Q: The target is threonylcarbamoyl-AMP synthase from Enterobacterales.

Target sequence: MHKEDFLISLKHCVKELYLGGIIIYPTEAVFGFGCDPENKTAVEKLIFLKNRSLNKGFILISNDYNQLKSYVDEYKISSIKRDYMFSYWPGPTTFIVPASRQTPIWLTGKFDSLAIRVSNHPGIKALCNKFGKPIISTSANLANQKPCRTFEDVIKKFGKSFPILLGETYGLKRPSEIRNIITGDLIRKG

Starting minibinder: MVKVFEKLFKDYGLYFVVNILFSLASKGNFELLDDALEAIKQSDGKFDQYYDRFLKFAEMYRKQ

Structure prediction before any mutation:
């Protein structure tokens, strides 16, 4: 992959994020759909494309917990639980955390919690650094379809309908593990 | 405007249609939204699997 092509793809993806559109980008296991978590219409378009229940929350991803912390009610997380969560990050583990009062309701659904992950994937780092905010993360597939693992999978399924950040997944076979930090429950096995 | 939407939607994929519908709904253009929904219904099955979902999201915006 040429650095110039990556930078062009990054610029296009970040522009689309600012315009309330949807992008496709590589993560540790699969390509993901992303959008601006603060743009209600963008999130609702993604709910539509995924045929997702309006009652489900969303995963927010960033390379930097500082971009995520304003969404989290940190006072409800003990120091021991906070250290436990950070021992997994950066990495392919998603935690369900208490949502702050500032968190938009379209991110939490009917719950007072949200799912977050800190990733060191270079594409996610570039996106979040340039965009200045965390990004919604869900697998890049329509409802009941298998996820895309390669750039060729993305092109075959979607063509160029969405801006695509150039890059590769890390080849992980499974999506991120999901744990609830308060209850300790394992929601999804990685 | 039904015929205009039908011709327009013939050449474009799902994401383009989603963008049009959500733009019309978010701006409160419900007469045009209804025309676009009718065009989807008459699209020779291209968007049939999404039609009930389009209606659900349209109704959500009408109630705002």
């Amino acid at each position: 992959m040429h650095k110039e092509d990556f930078l062009i793809s990054l610029k296009h993806c970040v522009k689309e994020l600012y315009l309330g559109g949807i992008i496709i980008y590589p993560t540790e296991a699969v390509f993901g759909f992303g959008c601006d978590p603060e743009n209600k219409t963008a999130v609702e378009k993604l709910i539509f494309l995924k045929n997702r229940s309006l009652n489900k929350g969303f995963i927010l991803i960033s390379n930097d917990y500082n971009q995520l912390k304003s969404y989290v009610d940190e006072y409800k997380i003990s120091s021991i639980k906070r250290d436990y969560m950070f021992s997994y990050w950066p990495g392919p583990t998603t935690f369900i955390v208490p949502a702050s009062r500032q968190t938009p309701i379209w991110l939490t659904g009917k719950f007072d919690s949200l799912a977050i992950r800190v990733s060191n994937h270079p594409g996610i780092k570039a996106l979040c650094n340039k965009f200045g905010k965390p990004i919604i993360s869900t697998s890049a597939n329509l409802a009941n379809q298998k996820p895309c693992r390669t750039f060729e999978d993305v092109i075959k399924k979607f063509g160029k309908s969405f801006p695509i950040l150039l890059g590769e997944t890390y080849g992980l076979k499974r999506p991120s593990e999901i744990r609830n930090i308060i209850t300790g429950d394992l929601i999804r096995k990685g | 405007m039904v015929k205009v939407f039908e011709k327009l939607f013939k050449d474009y994929g799902l994401y383009f249609v989603v963008n049009i519908l959500f733009s019309l709904a978010s701006k409160g253009n419900f007469e045009l939204l209804d025309d676009a929904l009718e065009a989807i219904k008459q699209s020779d099955g291209k968007f049939d699997q999404y039609y009930d979902r389009f209606l659900k999201f349209a109704e959500m915006y009408r109630k705002q």

A: All structures and outcomes here are computed predictions, with no binding measured.

Q: Explain what Leu14 to Ala, Ser26 to Pro and Tyr50 to Phe together do to the binder.

A: They sharply impair predicted binding, leaving no reliable pose. In the starting design, Leu14 rests on the target's Leu49, while Ser26 grazes target Thr41 and Tyr50 grazes target Phe48 and Leu142. Alanine offers less hydrophobic surface and proline may disrupt helix 2, but neither can be singled out.

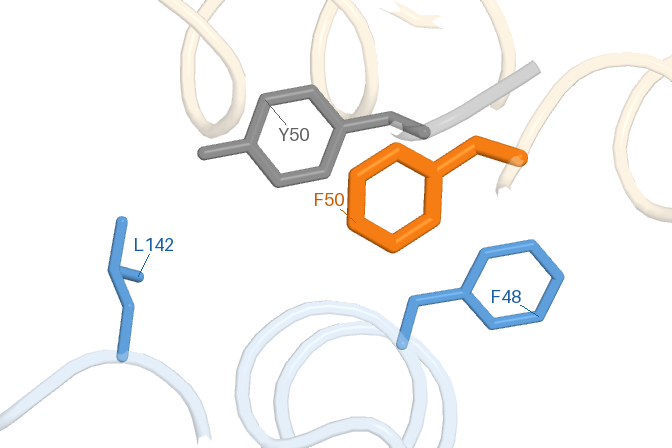
Tyr50 to Phe near target Phe48 and Leu142, with the old side chain gray, the new one orange and target residues blue. Dashes in these pictures mark polar contacts in a single prediction; the text goes by what most predictions agree on, which may be fewer bonds.

Q: Does combining Phe22 to Arg, Arg53 to Lys and Phe57 to Leu impair binding?

A: Yes, severely in the prediction, and the binder finds no convincing placement. Its Phe22 normally lies against target Thr41, Glu44, Lys45 and Phe48, and its Phe57 against Ile47, Phe48 and Leu54. Binder Arg53 hydrogen-bonds to the backbone of Phe48. Together, the replacements probably strip away much of the cover around that target ring.

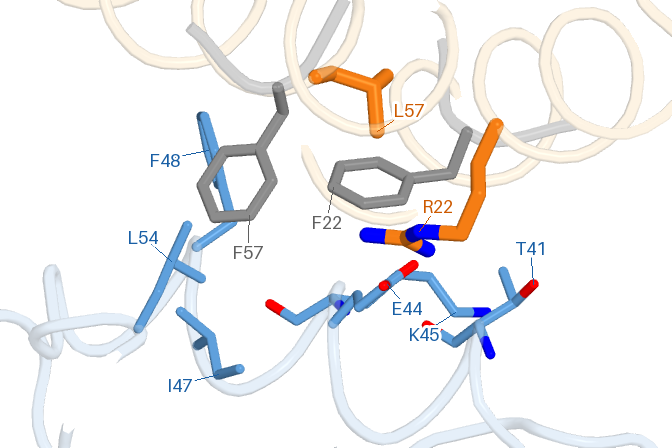
Phe22 to Arg and Phe57 to Leu, overlaid on the earlier pose beside target Thr41, Glu44, Lys45, Ile47, Phe48 and Leu54.

Q: Tyr15 to Trp, Val18 to Thr and Phe22 to Asp: keep or toss?

A: Toss; modelled binding is far worse, with no dependable pose. The binder's Tyr15 hydrogen-bonds to the backbone of target Ile22 and touches Leu49 and Phe162, while its Val18 sits against target Lys45 and Phe48. This candidate removes the tyrosine hydroxyl and puts polar groups into a largely nonpolar contact. Any of these could be costly.

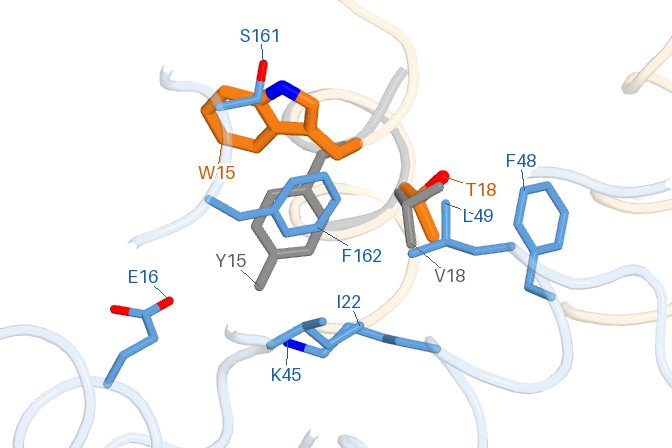
Tyr15 to Trp and Val18 to Thr, overlaid on the earlier pose near target Ile22, Lys45, Phe48, Leu49 and Phe162.

Q: Would ordering Val18 to Ala alone give me a better binder?

A: No, a much worse one is predicted, again without a trustworthy pose. Alanine probably falls short of the target's Lys45 and Phe48, leaving a gap that valine's branched side chain fills.

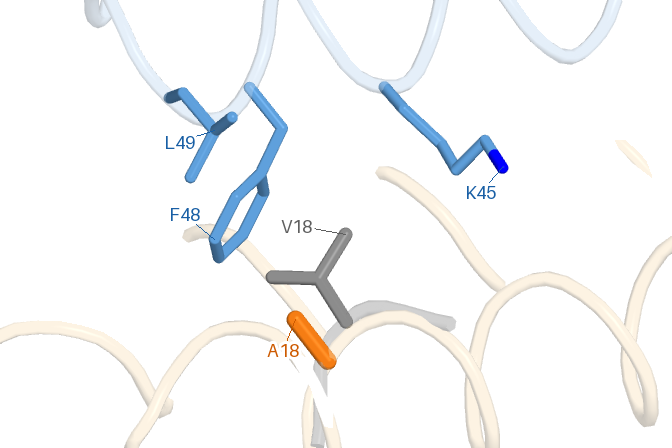
Val18 to Ala, overlaid on the earlier pose beside target Lys45, Phe48 and Leu49.

Q: True or false: against the starting design, Gly13 to Asn, Ser26 to Lys and Gln42 to Lys change binding very little.

A: False; predicted binding improves, and this becomes the current lead. The binder's loop residue Asn13 hydrogen-bonds to target Ser161, where glycine has no lasting contact. Its longer Lys26 settles against target Thr41, and its Tyr15 gains a hydrogen bond to target Glu16. Binder position 42 has no steady contact either way. The added contacts plausibly help, though the replacements share the credit.

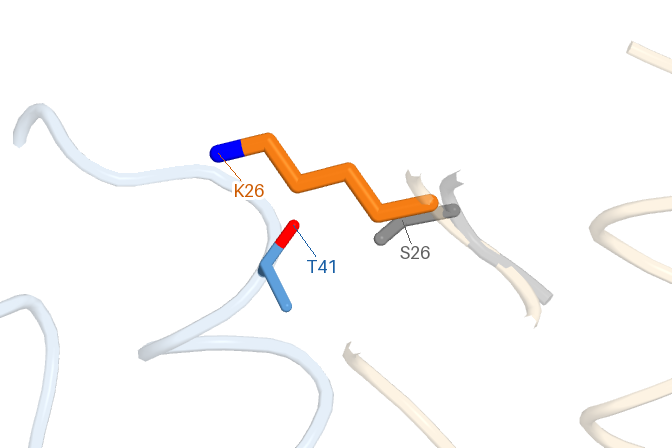
Ser26 to Lys beside target Thr41.

Q: Explain what Val18 to Ala, Phe57 to Trp and Gln64 to Thr do to the current lead.

A: They greatly weaken computed binding, and no reliable pose emerges. Binder Phe57 normally meets target Ile47 and Phe48, while Gln64 only brushes target Lys40 and Glu44. Since Val18 to Ala is so damaging alone, this says little about the other replacements.

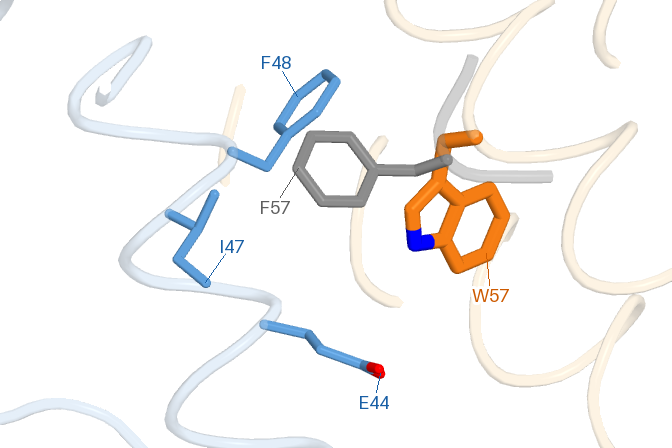
Phe57 to Trp beside target Glu44, Ile47 and Phe48.

Q: Does Lys27 to Asn impair binding?

A: No, it is predicted to improve binding, and the current lead now carries it. Neither side chain at this position in the binder's helix 2 touches the target consistently, so the contacts do not explain the gain.

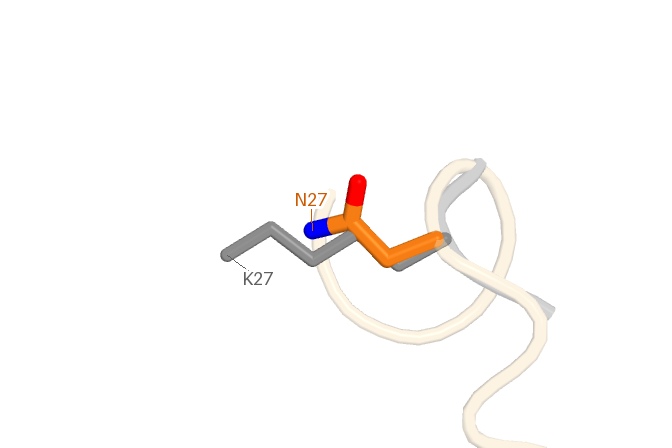
Lys27 to Asn, with no target residue close enough to draw.

Q: Tyr61 to Ser: keep or toss?

A: Toss; expected binding falls steeply. From the binder's helix 4, Tyr61 hydrogen-bonds to target Thr41 and Glu44 and leans on the latter. Serine keeps a hydroxyl but appears too short to deliver it, making no steady contact. Binder Phe22 and Phe57 also lose touch with target Phe48, suggesting that the tyrosine steadies the wider interface.

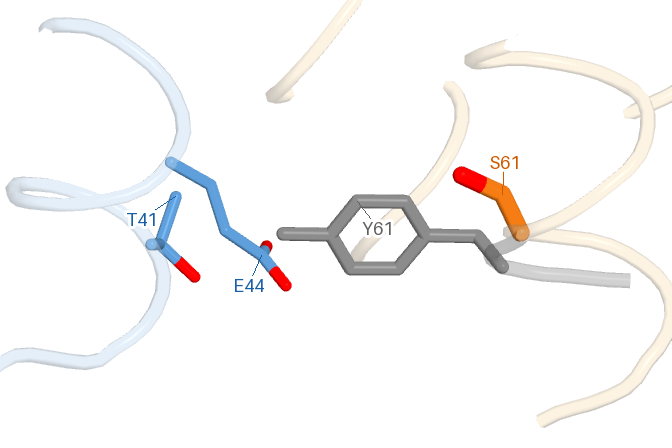
Tyr61 to Ser near target Thr41 and Glu44.

Q: Would ordering Phe22 to Trp give me a better binder than the current lead?

A: No, a far worse one by prediction, with no credible placement. Tryptophan is also aromatic, but its larger ring system may not fit the space among target Thr41, Glu44, Lys45 and Phe48.

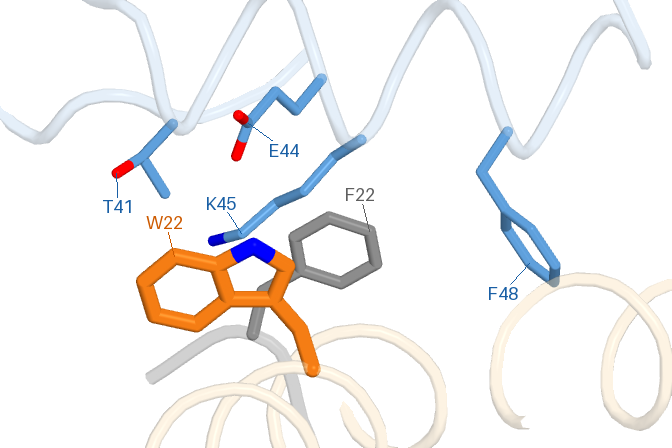
Phe22 to Trp among target Thr41, Glu44, Lys45 and Phe48.

Q: True or false: compared with the current lead, Asp48 to Ser changes binding very little.

A: False; modelled binding improves, making this the current lead. Binder position 48, in helix 4, has no steady target contact before or after. However, Arg53 on the same helix gains a hydrogen bond to target Asn51. Removing the negative charge may help the arginine settle there, an indirect effect.

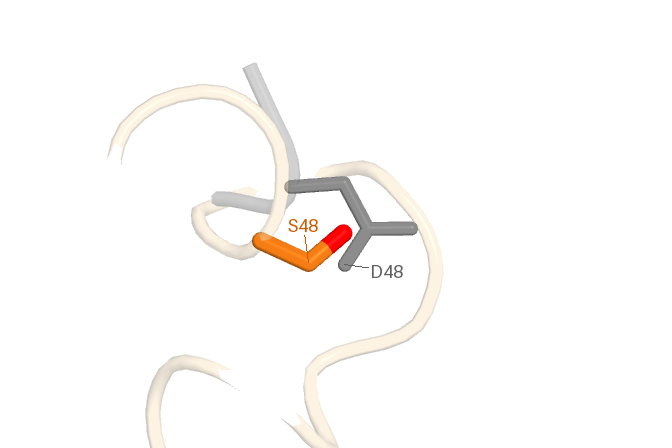
Asp48 to Ser, with no target residue near enough to show.

Q: Explain what Leu14 to Ala, Val18 to Ile and Lys56 to Gln do to binding.

A: They badly impair it in the prediction, leaving the pose uncertain. Shortening binder Leu14 could cost its contact with target Leu49, and isoleucine could crowd target Lys45 and Phe48. Binder Lys56 only skims target Leu54. The individual effects cannot be separated.

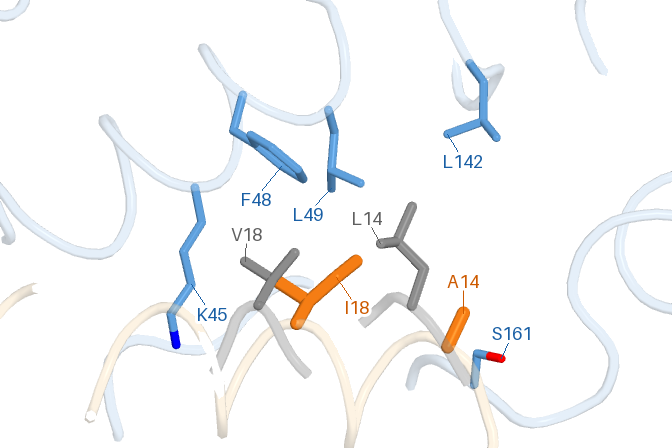
Val18 to Ile and Leu14 to Ala near target Lys45, Phe48, Leu49, Leu142 and Ser161.

Q: Does Asn19 to Asp impair binding?

A: Yes, predicted binding is much weaker, even though the hydrogen bond to target Lys45 becomes a salt bridge. Binder Tyr15 loses its hydrogen bonds to target Glu16 and the Ile22 backbone, and now rests on Leu49 and Phe158. Binder Leu14 loses Leu49. The new charge pair seems to come at the price of a better arrangement nearby.

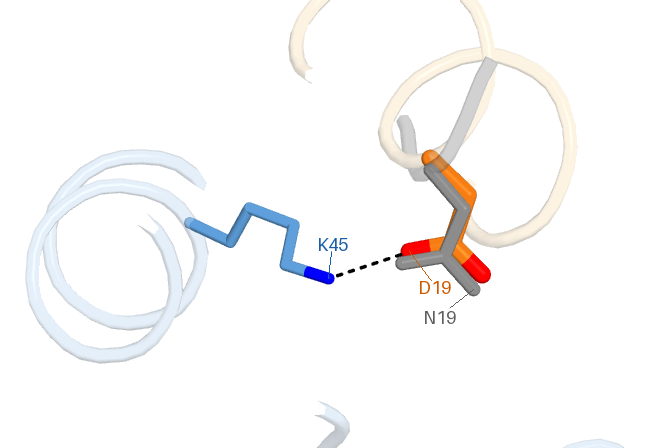
Asn19 to Asp beside target Lys45.

Q: Asn13 to Gly, Arg53 to Gln and Met60 to Ile: keep or toss?

A: Toss; computed binding worsens greatly. Glycine gives up the hydrogen bond to target Ser161. Glutamine still touches target Asn51 but lacks arginine's hydrogen bonds to it and to the Phe48 backbone. Isoleucine loses the contact that Met60 makes with target Leu54. Binder Tyr15 and Tyr50 find new neighbors, apparently without offsetting these combined losses.

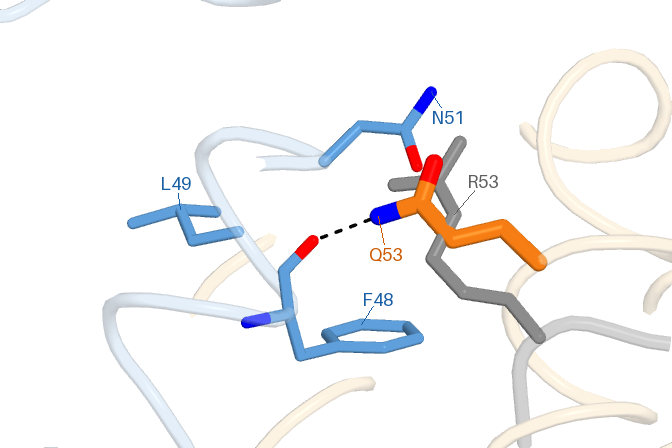
Arg53 to Gln near target Phe48, Leu49 and Asn51.

Q: Would ordering Met60 to Arg give me a better binder?

A: No, a worse one is expected. Both side chains lie against target Leu54, so no lost contact accounts for it. Uncharged methionine may simply suit that hydrophobic neighbor better.

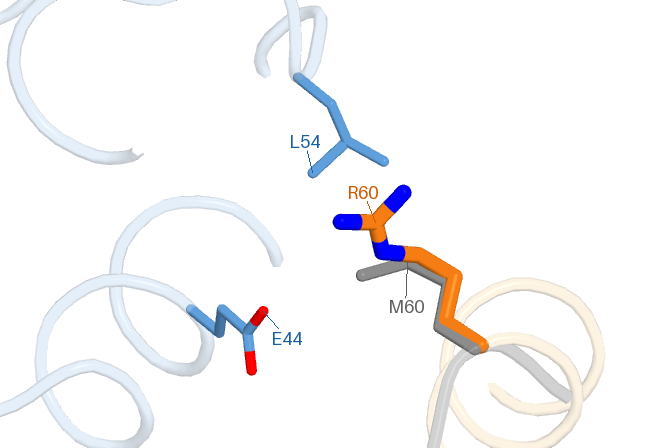
Met60 to Arg near target Glu44 and Leu54.

Q: True or false: against the current lead, Tyr15 to Met, Lys26 to Ser and Met60 to Lys change binding very little.

A: False; predicted binding deteriorates sharply. Binder Met15 touches target Leu49 and Phe162 but cannot reproduce tyrosine's hydrogen bonds. Ser26 loses target Thr41, and Lys60 trades target Leu54 for a salt bridge with Glu44. Contacts made by binder Leu14, Val18 and Tyr50 also slip. The salt bridge does not rescue the candidate, though no single cause is isolated.

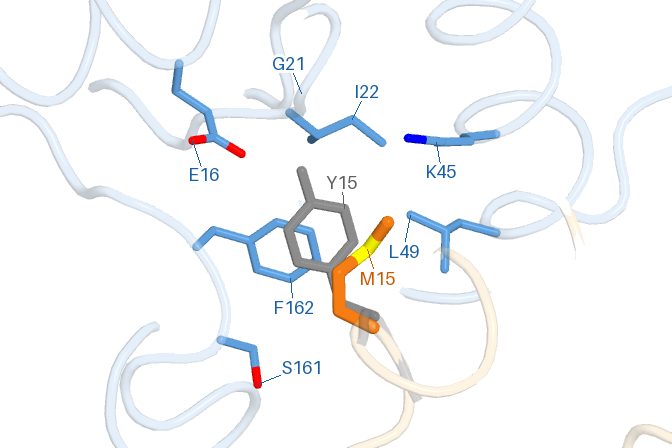
Tyr15 to Met near target Glu16, Ile22, Leu49 and Phe162.

Q: Which design is best overall?

A: The one carrying Gly13 to Asn, Ser26 to Lys, Gln42 to Lys, Lys27 to Asn and Asp48 to Ser. It is predicted to bind far better than the start, with a confidently modelled interface.

Final sequence: MVKVFEKLFKDYNLYFVVNILFSLAKNGNFELLDDALEAIKKSDGKFSQYYDRFLKFAEMYRKQ

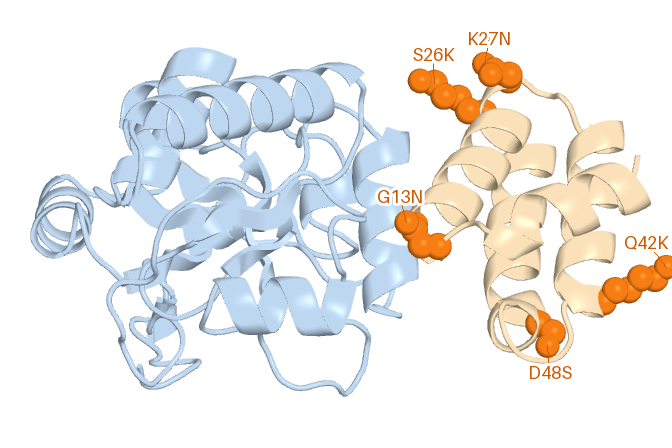
The final complex, with the target pale blue, the binder pale orange and side chains that differ from the start as orange spheres.

Q: What does this target want from a binder?

A: The predictions favor a close hydrophobic fit around target Phe48, supplied by binder Val18, Phe22, Tyr50, Phe54 and Phe57. Size seems to matter, since both shrinking Val18 and enlarging Phe22 are heavily penalized. They also favor Tyr61 reaching target Thr41 and Glu44, neutral Asn19 facing target Lys45, and nonpolar Met60 against target Leu54.

Other preferences rest only on combined replacements: binder Leu14 on target Leu49, Tyr15 bonding to Glu16 and Ile22, Arg53 bonding to Asn51 and the Phe48 backbone, Asn13 at Ser161, and Lys26 at Thr41.

The predictions argue against disturbing the hydrophobic center or adding charge at binder positions 19 and 60, even when a salt bridge forms. They favor refining the edges and positions just outside the interface, as with the uncharged Asn27 and Ser48.